# Mutations at the interface of a nanobody and a peptidase

The target is a peptidase with the sequence: MIESIQHKGLKLLWEKDNSSKIPATQILKIKMILTLLDSAINVEDMNFPGSGLHPLRGDLAGFWSVKVNGNYRLIFRFENENAFDVDYIDYH

The starting nanobody, numbered sequentially along its chain, is: ELQLVESGGGLVQAGGSLTVSCAASGRPISDYSLAWSRQAPGKERELVAGIFPGDLTAYADTVKGRFTISRDNAKNTLYLQMNSLKPEDTAMYYCAAVTPNGPMSLSRLDYWGQGTQVTVSG

Modelled complex:
């Protein structure tokens, strides 16, 4: 289950179905990723085709990353069947 | 209960094209997220393409731009169009399904077909 979301636009989308802070071209993909993350029991459940699922290093150590499109990523921590600190970043 | 049967596999020369099909029965495919996976001899099974509710598609990097997943809800059939085929695309191809809120991953896909062989020579 998703237990916490850092990004305000993602939180608005997930909790209120309000997409006003999310680029229109990304809304469907982000909703799909959040739905998968909420149902995940293992981080490997996020390894859908082309996800590029991988752990992050350095300042983001402890996070996992999946592709949204272009350089944009959805990142999260995952423990005990729950996702934490979900965020949406531009990842060059 | 959903049942899946693949067909359309065969031998094709490198650079060629082939479409494989997955006929579903028991339930409408519109109720599922659907995927194609493949397993080459001596290798682990891998997901190559997925289609989610609302027709959002996703592809493994190794097939992106060459493969197209699609479905025809009226015929209850999932398709994989494979273009620019390479010898490394040789594998048994499986269709699979999960409920729309379920994860699209190898361990979490609930329904599987028996596979259809695609062999790419040259």
């Amino acid at each position: 289950m998703i237990e916490s979301i850092q990004h305000k636009g993602l939180k608005l989308l997930w909790e209120k179905d309000n997409s006003s802070k999310i680029p229109a071209t990304q809304i469907l993909k982000i909703k799909m990723i959040l739905t998968l993350l909420d149902s995940a029991i293992n981080v490997e459940d996020m390894n859908f085709p082309g996800s590029g699922l991988h752990p992050l290093r350095g300042d983001l150590a402890g996070f996992w990353s999946v592709k949204v499109n272009g350089n944009y990523r959805l990142i999260f921590r995952f423990e005990n069947e729950n996702a934490f600190d979900v965020d949406y970043i531009d990842y060059h | 209960e959903l049942q899946l049967v693949e067909s359309g596999g065969g031998l094709v020369q490198a650079g060629g094209s082939l479409t494989v099909s997955c006929a579903a029965s028991g339930r409408p495919i519109s109720d599922y997220s659907l995927a194609w996976s493949r397993q080459a001899p001596g290798k682990e099974r891998e997901l190559v393409a997925g289609i989610f509710p609302g027709d959002l598609t996703a592809y493994a990097d190794t097939v992106k731009g060459r493969f197209t997943i699609s479905r025809d809800n009226a015929k209850n059939t999932l398709y994989l169009q494979m273009n620019s085929l390479k010898p490394e695309d040789t594998a048994m191809y499986y269709c699979a399904a999960v409920t729309p809120n379920g994860p699209m991953s190898l361990s979490r896909l609930d329904y599987w077909g028996q596979g259809t062989q695609v062999t790419v020579s040259g």

All structures and outcomes here are computed predictions, not measurements, and real binding may differ.

## L56P+A58T

In the binder's CDR2, Leu56 rests against target Met32, and Ala58 against target Pro49. With proline and threonine in their places, the design is inferior by the score to the parent sequence, the best design so far. Pro56 adds target Leu28, while Thr58 adds target Phe48 and a hydrogen bond to the Pro49 backbone. Binder Ser105 loses its packing against target Asp45, which may offset these gains.

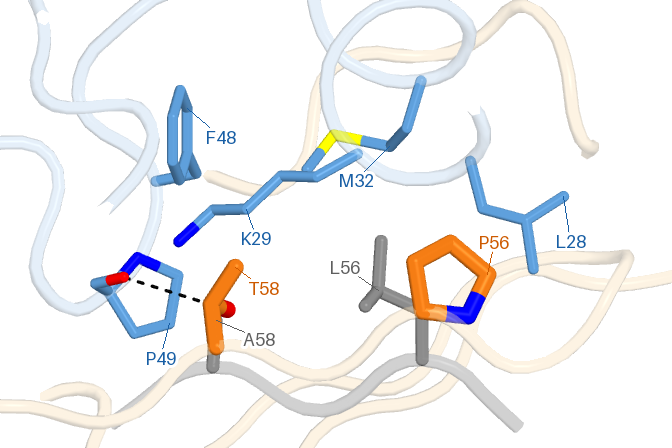
L56P+A58T with target Leu28, Met32, Phe48 and Pro49, showing old side chains in gray, new ones in orange and target residues in blue. The close-ups each come from a single predicted structure, whose polar contacts are dashed; a bond that most other predictions lack is treated as absent in the text.

## F52S

Serine replaces CDR2 Phe52, whose ring lies against Met32 and Leu36 on a target helix. By the score, the result is far inferior. The binder can no longer be placed reliably, probably because a small polar group cannot cover this hydrophobic patch.

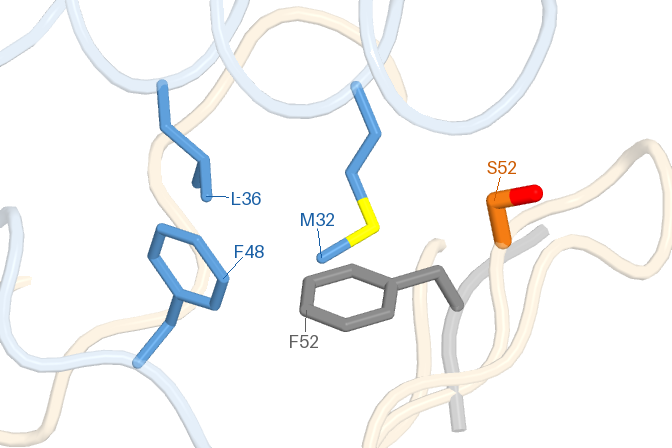
F52S beside target Met32, Leu36 and Phe48.

## A58N+G102R+P103G

Binder Ala58 contacts target Pro49; in CDR3, Gly102 grazes target Leu36 and Ser39, and Pro103 leans on target Asp45. The triple mutation scores as inferior to the parent sequence. Asn58 hydrogen-bonds to target Lys29 and meets Phe48 and Pro49, but Arg102 and Gly103 only skim the target. Losing proline's packing and rigidity may be the cost, although no mutation is isolated.

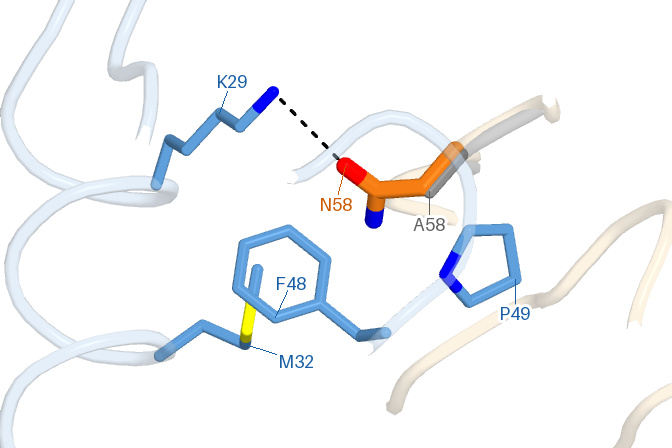
A58N near target Lys29, Phe48 and Pro49.

## Y59S+R108N

Binder Tyr59 shares a backbone hydrogen bond with target Gly50, while CDR3 Arg108 lies against target Ile41 and forms a salt bridge with Asp45. Replacing both gives a far inferior score, and no dependable complex emerges. Neutral asparagine cannot keep the salt bridge, a plausible cause, though Y59S may contribute.

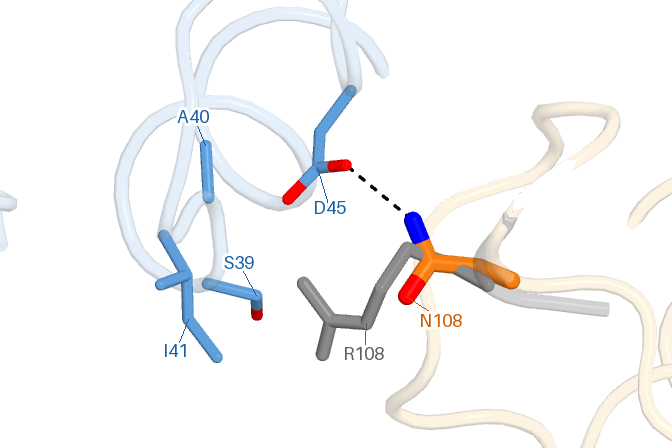
R108N with target Ile41 and Asp45.

## G102R+R108S

This design puts arginine at binder Gly102, on the fringe of target Leu36 and Ser39, and removes the Arg108 that engages target Ile41 and Asp45. It is inferior by the score. Ser108 hardly reaches Asp45 and Arg102 stays peripheral, although binder Pro103 gains contact with Ser39. An arginine elsewhere in the loop apparently does not replace the salt bridge.

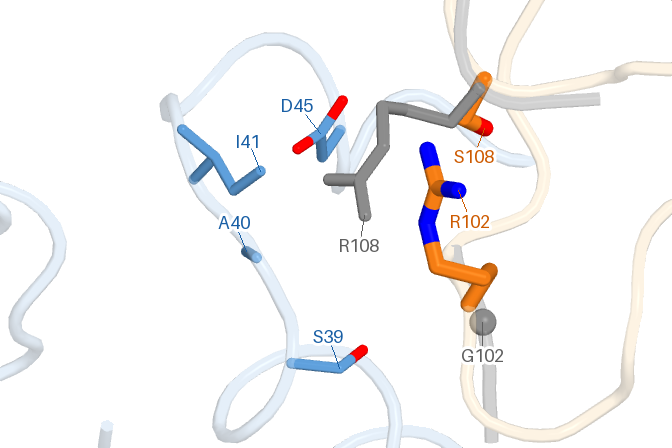
G102R+R108S near target Ser39, Ile41 and Asp45.

## F52Y

Tyrosine adds a hydroxyl to binder Phe52, the ring covering target Met32 and Leu36. The design proves far inferior by the score and has no trustworthy binding geometry. This nonpolar patch may have neither room nor a hydrogen-bond partner for the hydroxyl.

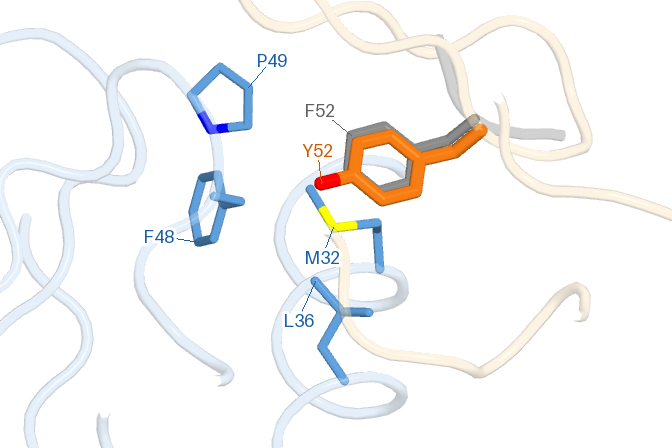
F52Y with target Met32, Leu36, Phe48 and Pro49.

## L56F+A58N

Larger side chains replace binder Leu56 and Ala58, which touch target Met32 and Pro49, respectively. The score marks the pair as far inferior, and the binder's position becomes uncertain. Since Asn58 is accommodated in an earlier design, crowding by Phe56 is a reasonable but unproven explanation.

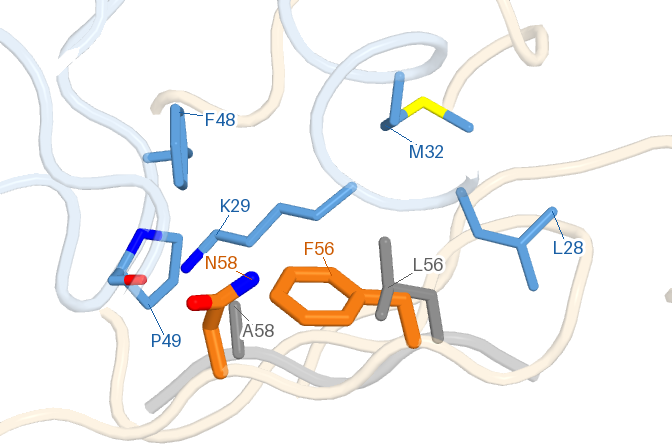
L56F+A58N among target Leu28, Lys29, Met32 and Pro49.

## G50V+G102N

Two binder glycines acquire side chains: Gly50 in CDR2, which brushes target Pro49, and Gly102, which brushes target Leu36 and Ser39. The design scores as far inferior, with no reliable placement. Either site may need glycine's small size or flexibility, although position 102 can hold arginine, making Val56 the likelier obstacle.

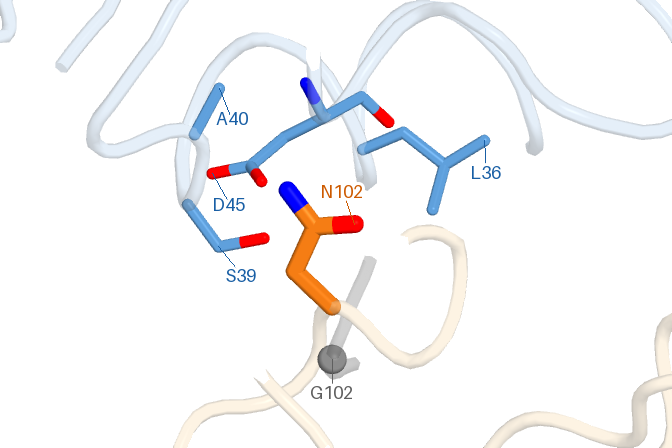
G102N near target Leu36, Ser39 and Asp45.

## L56V

Binder Leu56, in contact with target Met32, becomes the shorter, beta-branched valine. This design is superior by the score and becomes the parent sequence. Val56 keeps Met32 and adds target Leu28, suggesting that a compact hydrophobic group fits this helix well. Pro56 reaches the same residues, so its backbone constraint or its accompanying mutation may account for the difference.

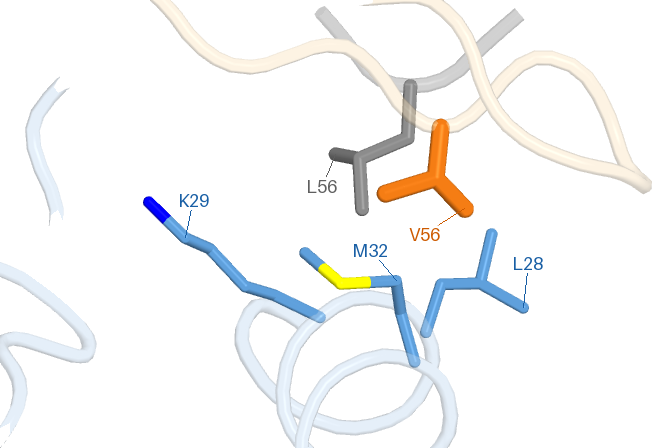
L56V beside target Leu28, Lys29 and Met32.

## F52V

With Val56 carried forward, valine also replaces binder Phe52, which spans target Met32 and Leu36. Against the new parent sequence, the score is far inferior. Val52 retains Met32 but loses Leu36, so hydrophobicity without the ring's reach seems insufficient.

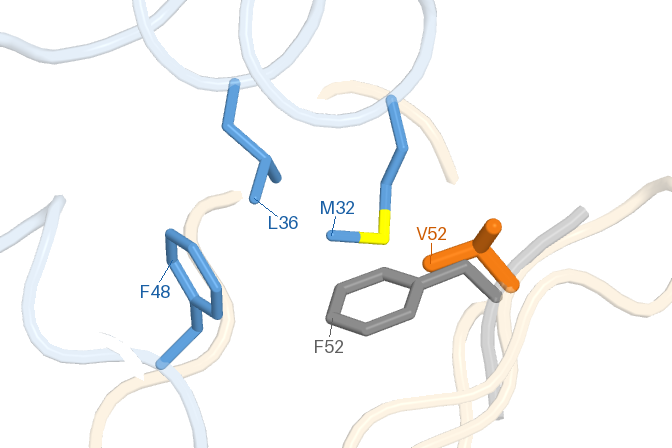
F52V with target Met32, Leu36 and Phe48.

## G50Y+A58S+R108Y

Binder Gly50 lightly touches target Pro49, Ala58 sits against it, and Arg108 engages target Ile41 and Asp45. Mutating all three yields a design far inferior by the score, whose contacts cannot be assigned with confidence. Bulk at position 50 and loss of the salt bridge are both plausible causes.

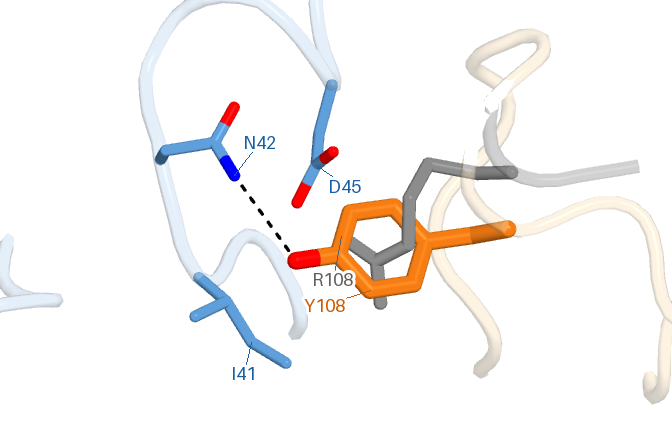
R108Y near target Ile41, Asn42 and Asp45.

## F52M+R108N

Methionine replaces binder Phe52 over target Met32 and Leu36, and asparagine replaces Arg108, the charged partner of target Asp45. By the score this combination is far inferior. The prediction settles on no convincing complex, perhaps because both the flat ring and the charge pair are gone.

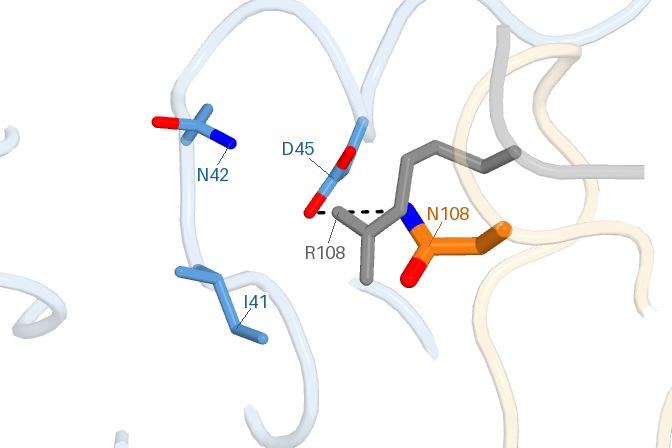
R108N beside target Ile41, Asn42 and Asp45.

## M104F

CDR3 Met104, which rests on target Pro49, becomes phenylalanine. The score is essentially unchanged, and the parent sequence keeps methionine. Phe104 holds Pro49 and adds target Leu36, while binder Ser105 gains a hydrogen bond to target Asp45. The ring appears tolerated, but the contacts do not explain why it brings no advantage.

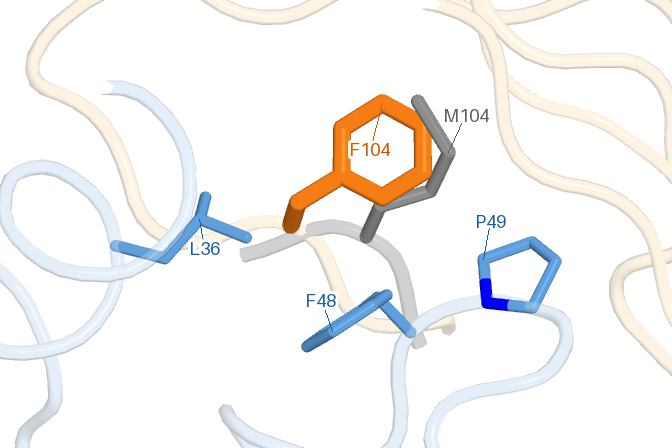
M104F with target Leu36, Phe48 and Pro49.

## F52Y in the Val56 background

Binder Phe52, lying on target Met32 and Leu36, becomes tyrosine, this time alongside Val56. The design is far inferior to the parent sequence by the score. Tyr52 still meets both residues, so the contacts alone do not explain the result; the cost of removing water from the hydroxyl might.

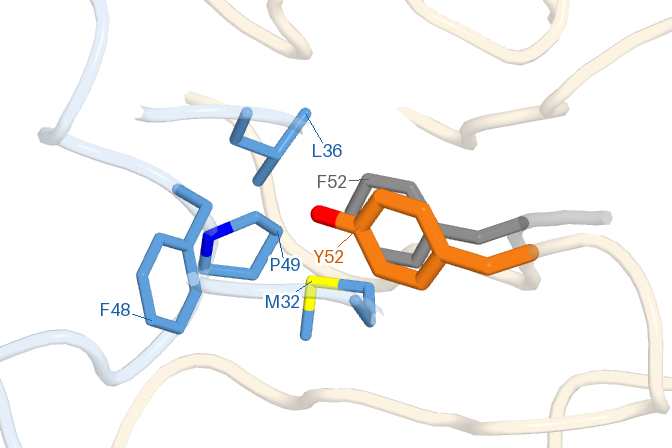
F52Y near target Met32, Leu36, Phe48 and Pro49.

## A58S+G102R

Serine replaces binder Ala58 against target Pro49, and arginine replaces Gly102, which now grazes only target Leu36. The score is superior, and both mutations enter the parent sequence. Ser58 hydrogen-bonds to target Lys29 and the Pro49 backbone, combining bonds that Asn58 and Thr58 make separately. Arg102 merely skims target Leu36 and Ser39, while binder Pro103 settles against Ser39. The serine's bonds are a plausible source of the gain, but neither mutation is tested alone.

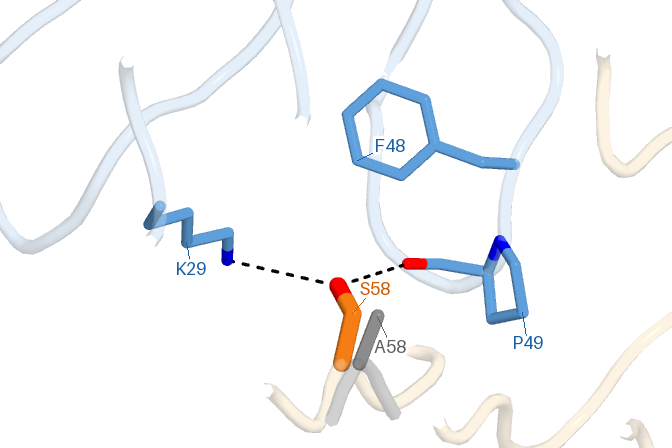
A58S beside target Lys29, Phe48 and Pro49.

## G54L+T99A+N101G

Binder Gly54 in CDR2 and Thr99 in CDR3 have no consistent target contact, whereas Asn101 lies against target Thr35 and makes a backbone hydrogen bond to Ser39. Superior by the score, this design becomes the parent sequence. Leu54 just brushes target Leu28, Ala99 remains without a steady partner, and Gly101 keeps the hydrogen bond while giving up Thr35. These contacts do not explain the gain, which may reflect loop conformation.

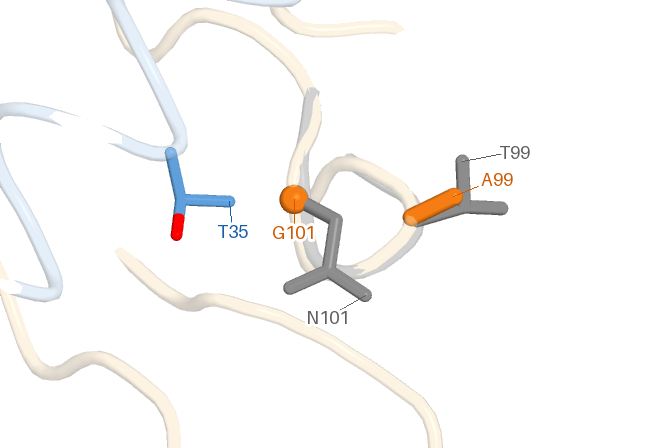
T99A+N101G with target Thr35.

## M104L

Leucine replaces binder Met104, the side chain resting on target Pro49. The outcome is far inferior by the score. Leu104 makes only glancing contact with target Leu36, Asn47, Phe48 and Pro49. Methionine and phenylalanine both extend farther, so reach to Pro49 probably matters here.

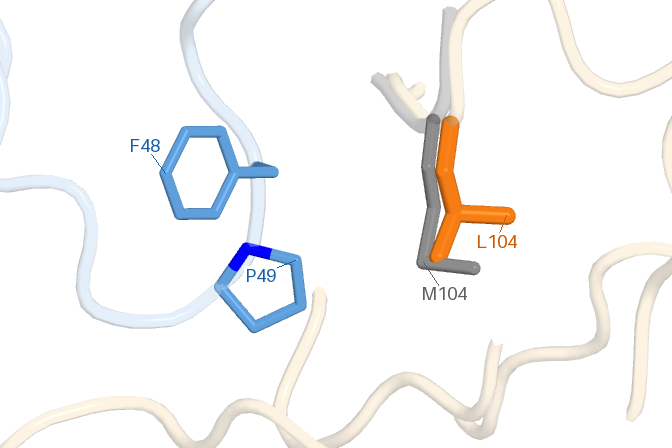
M104L near target Phe48 and Pro49.

## The resulting design and what the target favors

The best design carries G54L+L56V+A58S+T99A+N101G+G102R. It is far superior to the starting nanobody by the score, and its interface is predicted with confidence.

Its sequence is: ELQLVESGGGLVQAGGSLTVSCAASGRPISDYSLAWSRQAPGKERELVAGIFPLDVTSYADTVKGRFTISRDNAKNTLYLQMNSLKPEDTAMYYCAAVAPGRPMSLSRLDYWGQGTQVTVSG

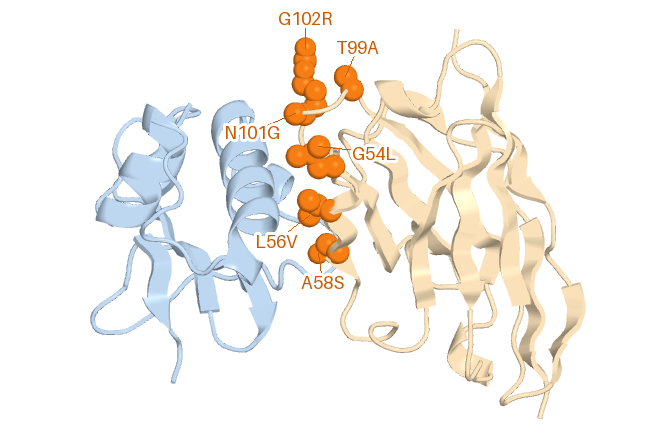
The whole final complex, with the target in pale blue, the binder in pale orange and side chains that differ from the start as orange spheres.

The predictions favor closely fitted hydrophobic groups on the target helix: binder Phe52 across Met32 and Leu36, and a compact Val56 against Leu28, Lys29 and Met32. Around target Pro49, they favor framework Leu47, a long nonpolar side chain at binder position 104, and a small Ser58 that bonds to both the Pro49 backbone and Lys29.

Polar contacts complete the modelled interface. Binder Arg108 forms a salt bridge with target Asp45, against which binder Pro103 and Ser105 also rest. Framework Asp61 pairs with target Lys67, and the backbone of binder Gly101 bonds to target Ser39.

The predictions most clearly disfavor serine, valine or tyrosine at binder position 52 and leucine at 104. They also argue against removing Arg108 or Pro103 and against enlarging binder Gly50, although that evidence comes only from combined mutations.